Side-chain edits in a minibinder against 2-oxo-4-hydroxy-4-carboxy-5-ureidoimidazoline decarboxylase

The target was 2-oxo-4-hydroxy-4-carboxy-5-ureidoimidazoline decarboxylase from Alphaproteobacteria.

Target sequence: MRPSELSGAEFIARFGGVYEASPWVAEAIWPLAKSGVLDSPEPLGREMRTVVDGASVEMRLALIRAHPQLASRARMADASVKEQAGAGLDQCSPEQFEAFQRLNAAYDARFGFPFIIAVKGLSRAEILAAFEARLANEPEAEFEGAIVQIHRIAAFRIADIFEDRAAV

Starting binder: MSLEEAFEYAKRVLREMMKEPDPEVAEHAREYLEFVLKLEELFKRKGPAATQDERNFARNYLQILAKMFKRAARELEKARRRQ

The predicted pose of the binder on its target:
Amino acid sequence: MRPSELSGAEFIARFGGVYEASPWVAEAIWPLAKSGVLDSPEPLGREMRTVVDGASVEMRLALIRAHPQLASRARMADASVKEQAGAGLDQCSPEQFEAFQRLNAAYDARFGFPFIIAVKGLSRAEILAAFEARLANEPEAEFEGAIVQIHRIAAFRIADIFEDRAAV
Amino acid sequence: MSLEEAFEYAKRVLREMMKEPDPEVAEHAREYLEFVLKLEELFKRKGPAATQDERNFARNYLQILAKMFKRAARELEKARRRQ
């Protein structure tokens, strides 16, 4: 699939959710994508990352806050549901679920935004360990780390979209 | 750059992008220009009531939009020259 061959509506439908609840990222790059220079995952991901990295602190914080908490009962986007299910977060033991709820509460209290980690390839134990370790980080470092994780999530979502040759 | 300067810059870039030969690209730019004009009118109406966060958000959004569309125009022209 080549992004440059998509209509504007098709491009936004496919790539608008790469950054959680932030279709404005895809909207900003669509005319550039039309030129053909973004017809592979790496250049496309780089340009989206550049748009986000150039955004104000307020815009980046809003992007961070749009993400669902791990192991949450709250409604979330289909991509987030699939990602968490792939890591088994929908099948936590009662003890694991309680640990996530305590950590989510503690993290929110300390930083004022949800804990974000790209869960692909990680076990539940690895996710919990990372959660506990990052709770000790400095707020500015954790804000920057959250953005790094959002870019990783975006890169995985972009790769999945490019690999979907047989369907939408 | 001030919010007012960001509005003028974005409008200038969008008006130029509306001249693109690809009608879908030109229409995309037209839709964004309409949005920018409505946003500018909103900020004029709010005046001092607009918070600093709202002004910062709008300014940064306009700068990002303008930079990406300006770059897109250059790459689209390069693509046409290769044809």
């Amino acid at each position: 699939m080549r992004p440059s061959e998509l209509s504007g509506a098709e491009f936004i439908a496919r790539f608008g959710g790469v950054y959680e609840a932030s279709p404005w990222v895809a909207e900003a790059i669509w005319p550039l994508a039309k030129s053909g220079v973004l017809d592979s995952p790496e250049p496309l991901g780089r340009e989206m990352r550049t748009v986000v990295d150039g955004a104000s602190v307020e815009m980046r914080l809003a992007l961070i806050r749009a993400h669902p908490q791990l192991a949450s009962r709250a409604r979330m986007a289909d991509a987030s549901v699939k990602e968490q299910a792939g890591a088994g977060l929908d099948q936590c033991s009662p003890e694991q679920f309680e640990a996530f709820q305590r950590l989510n509460a503690a993290y929110d209290a300390r930083f004022g935004f949800p804990f974000i980690i790209a869960v692909k390839g990680l076990s539940r134990a690895e996710i919990l360990a990372a959660f506990e370790a990052r709770l000790a980080n400095e707020p500015e470092a954790e804000f920057e780390g959250a953005i790094v994780q959002i870019h990783r999530i975006a890169a995985f979502r972009i790769a999945d979209i490019f690999e979907d040759r047989a369907a939408v | 750059m001030s919010l007012e300067e960001a509005f003028e810059y974005a409008k200038r870039v969008l008006r130029e992008m509306m001249k693109e030969p690809d009608p879908e690209v030109a229409e995309h730019a037209r839709e964004y220009l309409e949005f920018v004009l409505k946003l500018e009118e909103l900020f004029k109406r709010k005046g001092p009531a607009a918070t600093q966060d709202e002004r910062n958000f709008a300014r940064n959004y306009l700068q990002i939009l303008a930079k990406m569309f300006k770059r897109a125009a250059r790459e689209l022209e390069k693509a046409r020259r290769r044809q």

All structures and binding effects described here were computed, and none was measured.

The first variant carried Glu24Asp in the binder's second helix. The glutamate had touched the target's Ser7 and Trp30, hydrogen-bonded to the backbone of its Gly8 and formed a salt bridge with its Lys34. Computed binding was essentially unchanged, so the start remained the best design so far. Aspartate kept only the Trp30 contact, which suggests that the longer reach was dispensable, at least while the negative charge remained.

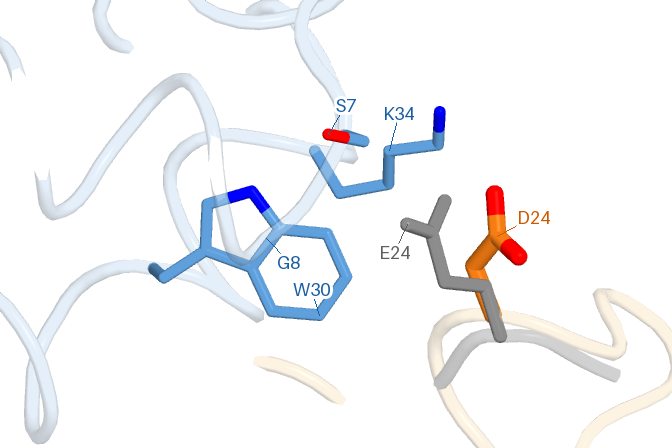
Binder edit Glu24Asp, with the old side chain in gray, the new one in orange, and target Ser7, Gly8, Trp30 and Lys34 in blue. Throughout, dashed lines are the polar contacts of just the one model drawn; the text goes by what most predictions agree on, which may be fewer bonds.

Glu75Asp made the same shortening in the binder's third helix, where the glutamate lay against target Leu32. The calculation strongly disfavored it, and it was dropped. The variant could not be placed reliably on the target. Possibly glutamate's extra methylene offered the leucine a nonpolar surface that aspartate could not.

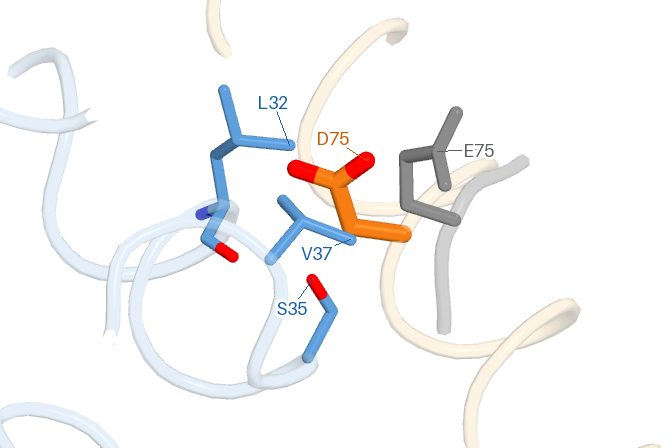
Glu75Asp overlaid on the earlier design's pose, with target Leu32, Ser35 and Val37.

Met17His changed a residue in the binder's first helix that only grazed target Pro31. The edit was predicted to impair binding and was not kept. No dependable pose emerged, and such a marginal contact does little to explain the loss.

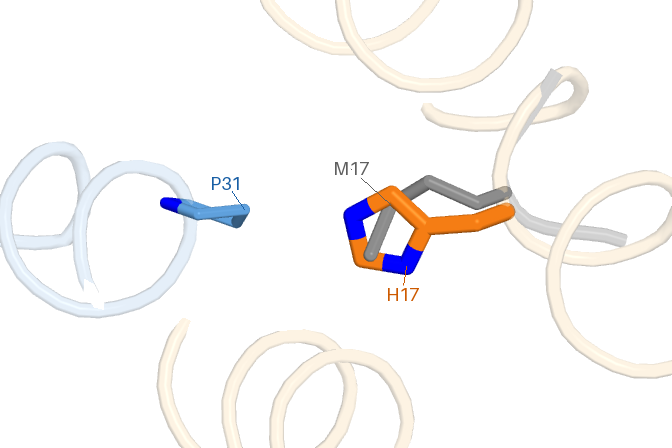
Met17His beside target Pro31.

Asp53Glu lengthened an acidic side chain in the binder's third helix, close to the like-charged target Glu58. The prediction hardly moved, and aspartate stayed. The new glutamate touched Glu58, while binder Asn60 lost contact with target Met59 and binder Ile64 with target Trp24. Any charge repulsion presumably persisted with either acid.

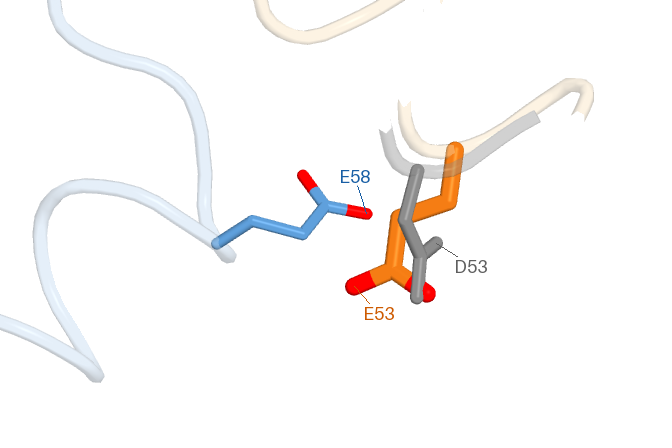
Asp53Glu beside target Glu58.

In Val25Tyr, an aromatic ring replaced a second-helix valine that rested against target Trp30 and Lys34. This variant was expected to be a weaker binder and was set aside. Its placement was uncertain, but tyrosine may have been too large for the space that valine filled.

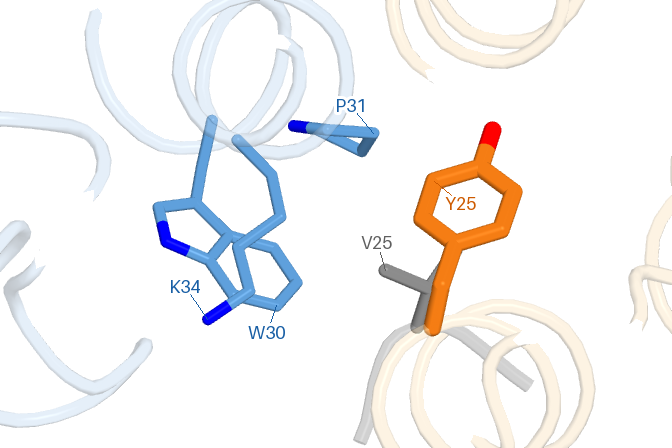
Val25Tyr superimposed on the earlier pose, with target Trp30, Pro31 and Lys34.

Glu24Val put a nonpolar residue in place of the binder glutamate that reached target Ser7, Gly8, Trp30 and Lys34. Computed binding fell sharply, and the edit was rejected. There was no trustworthy pose to inspect. Since aspartate had been tolerated even without the salt bridge, a negative charge near Lys34 may have mattered more than any particular contact.

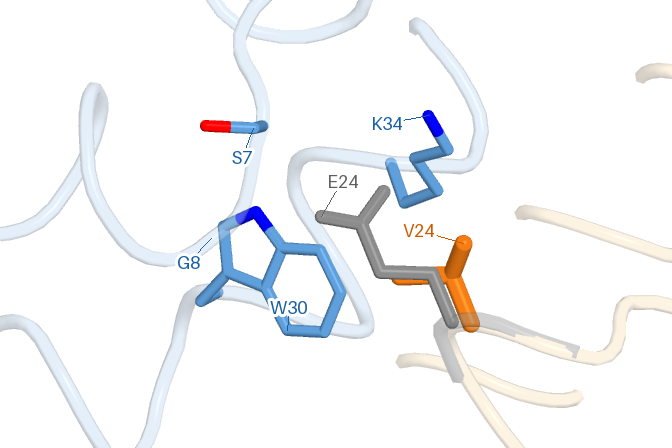
Glu24Val laid onto the earlier pose, with target Ser7, Gly8, Trp30 and Lys34.

Glu75Phe revisited the binder glutamate that leaned on target Leu32. The variant was predicted to bind more weakly and was discarded. The model gave it no clear binding arrangement. With both aspartate and phenylalanine disfavored, this position seemed to suit a long, flexible side chain with a polar tip.

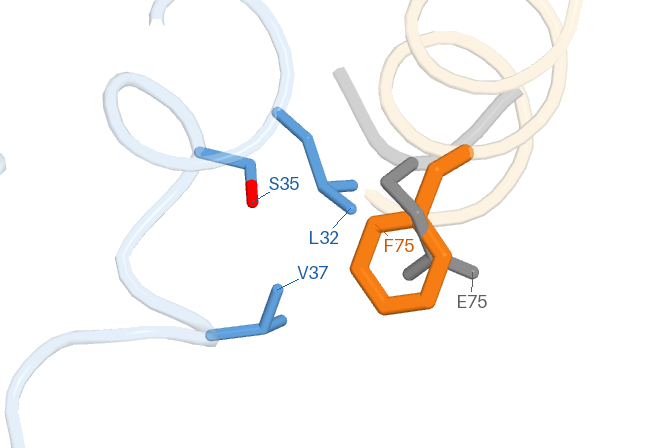
Glu75Phe near target Leu32, Ser35 and Val37.

Ala72Phe enlarged a third-helix alanine that sat against target Pro31 and Leu32. It was predicted to impair binding severely, so alanine stayed. The complex could not be modelled with confidence. A methyl group lets helices approach closely, and a phenyl ring probably held them apart.

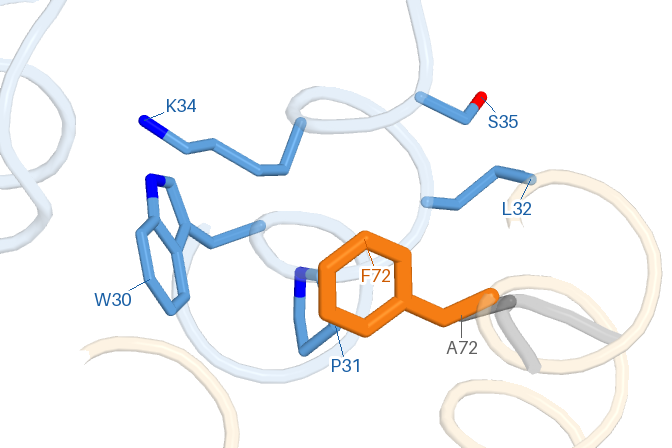
Ala72Phe overlaid on the earlier pose, with target Trp30, Pro31, Leu32, Lys34 and Ser35.

The next variant combined Glu24Lys with Ala79Gln. Binder Glu24 had paired with target Lys34 and contacted Ser7, Gly8 and Trp30, whereas binder Ala79 only brushed target Ser35. The pair was heavily disfavored by the calculation, and neither edit was carried forward. No reliable pose was found. A positive charge beside Lys34 would fit the earlier results at binder position 24, although the effects of the two edits could not be separated.

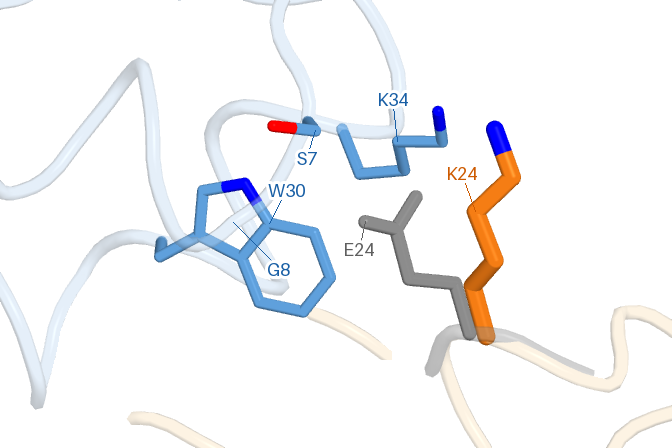
Glu24Lys superimposed on the earlier pose, with target Ser7, Gly8, Trp30 and Lys34.

Asp53Pro replaced the binder aspartate near target Glu58 with an uncharged ring. Computed binding went up, and this became the best design so far. Proline itself made only glancing contact with Glu58, but binder Phe57 now rested against that residue. Relief of charge repulsion is the likely reason, given that glutamate had made no difference. Proline is also often tolerated near the start of a helix.

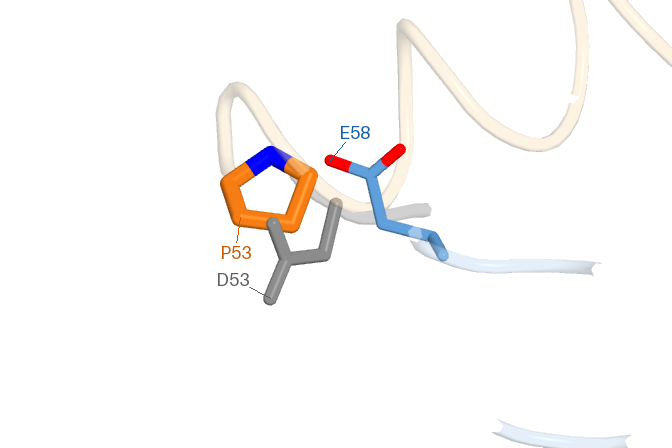
Asp53Pro next to target Glu58.

On that background, Asn60Ser shortened a third-helix residue that hydrogen-bonded to the backbone of target Gly54 and Ser56 and touched Ala55 and Ser56. The variant was predicted to bind much more tightly and took over as the best design so far. Serine kept the contact and backbone hydrogen bond with Ser56. Elsewhere, binder Asn56 gained a hydrogen bond to target Glu58, and binder Met68 reached target Glu47. The smaller residue may have let the whole helix seat better, outweighing the local contacts it gave up.

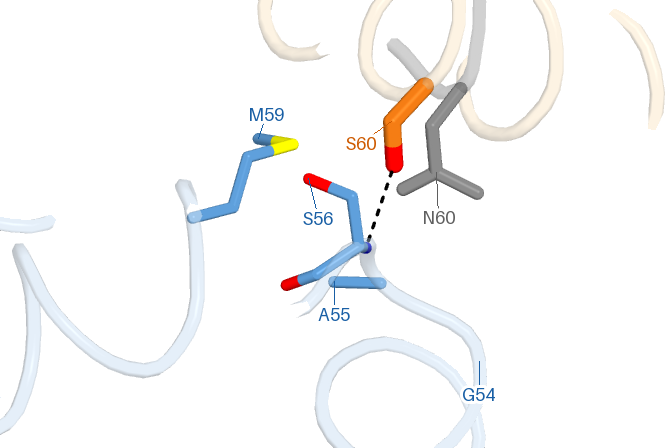
Asn60Ser with target Gly54, Ala55, Ser56 and Met59.

Phe57Tyr added a hydroxyl to the binder ring lying against target Glu58 and Met59. The calculation favored it, and it joined Pro53 and Ser60 in the best design so far. Tyrosine touched the same residues and made no new hydrogen bond to the target, so the contacts did not explain the gain. A more polar ring may simply have suited the charged neighborhood.

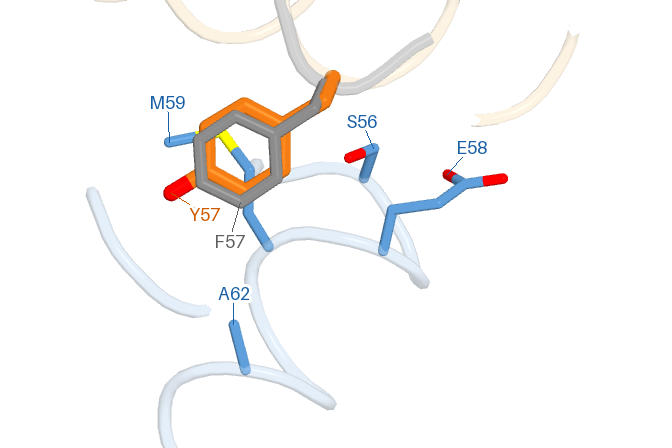
Phe57Tyr with target Ser56, Glu58, Met59 and Ala62.

Ala72Ile introduced a branched side chain where the binder's alanine met target Pro31 and Leu32. The result was expected to be a far weaker binder and was not retained. As with phenylalanine, no convincing pose emerged, which reinforced the inference that there was little room here.

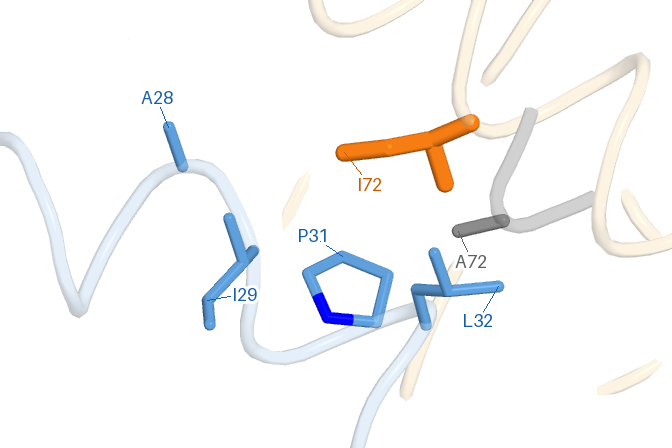
Ala72Ile with target Ala28, Ile29, Pro31 and Leu32.

Leu76Phe changed a third-helix leucine in contact with target Lys34 and Ser35. Computed binding dropped steeply, and leucine stayed. Phenylalanine touched the same residues, while binder Met68 gained contact with target Leu32 and binder Glu75 with target Val37. However, binder Asp22 lost its salt bridge to target Lys34, binder His28 lost its hydrogen bond to the backbone of target Glu27, and binder Met17 left target Pro31. The bulkier ring may have tilted the binder, trading useful polar interactions for less valuable packing.

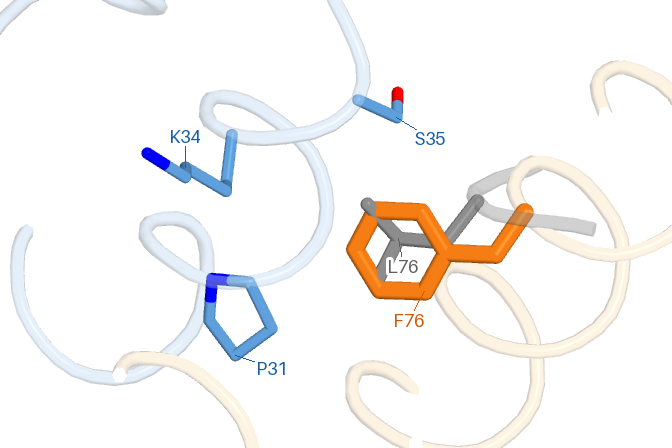
Leu76Phe with target Pro31, Lys34 and Ser35.

Tyr32Met and Phe35Lys came together in the binder's second helix. The tyrosine had touched and hydrogen-bonded to target Glu27, while the phenylalanine had no consistent target contact. The pair was predicted to improve binding, and both edits were kept. Met32 still lay against Glu27, without the hydrogen bond, and Lys35 formed a salt bridge with it. Binder His28, Tyr61 and Leu65 gained packing against target Glu27, Trp24 and Ala28, respectively. In exchange, binder Met17 and Met68 lost contact with target Pro31 and Ile29, respectively, and binder Glu24 lost its hydrogen bond to target Gly8. The new salt bridge is a plausible contributor, but neither edit was tested alone.

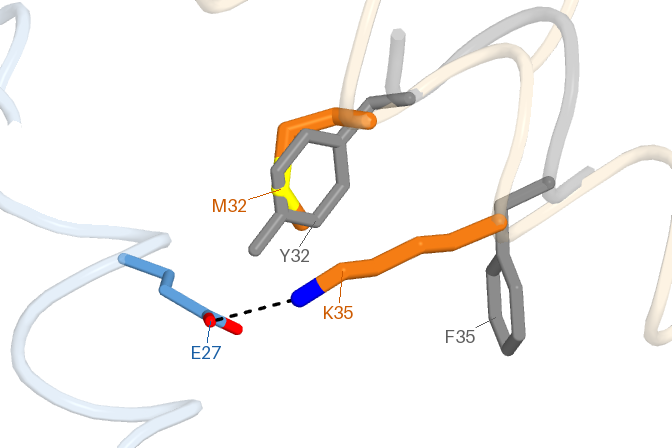
Tyr32Met and Phe35Lys around target Glu27.

The best design overall carried Tyr32Met, Phe35Lys, Asp53Pro, Phe57Tyr and Asn60Ser. It had a confidently modelled interface and was predicted to bind much more tightly than the start.

Final binder: MSLEEAFEYAKRVLREMMKEPDPEVAEHAREMLEKVLKLEELFKRKGPAATQPERNYARSYLQILAKMFKRAARELEKARRRQ

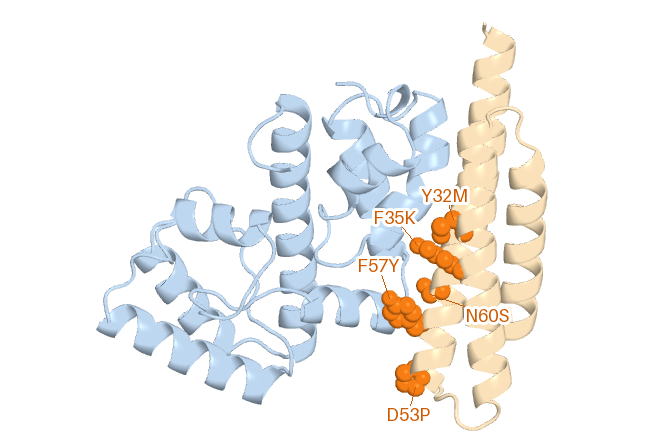
The whole final complex, with the target in pale blue, the binder in pale orange, and side chains that differ from the start as orange spheres.

For this target, the predictions favored an interface carried by the binder's second and third helices. On the third, they preferred a tiny Ala72 against target Pro31 and Leu32, a long, polar Glu75 beside target Leu32, and an aliphatic Leu76 against target Lys34 and Ser35. Toward that helix's start, they favored a small hydrogen-bonding Ser60 at target Ser56, with uncharged Pro53 and aromatic Tyr57 near target Glu58. In between, binder Tyr61, Ile64, Leu65, Met68 and Phe69 covered a largely nonpolar surface, and binder Arg71 paired with target Glu47, though none of these was varied.

On the binder's second helix, the predictions favored an acid at position 24 near target Lys34, a compact Val25 against target Trp30, and Met32 together with a basic Lys35 at target Glu27. They argued against added bulk at binder positions 25, 72 and 76, aspartate or phenylalanine at 75, histidine at 17, losing the negative charge at 24, and leaving an acid at 53 beside target Glu58.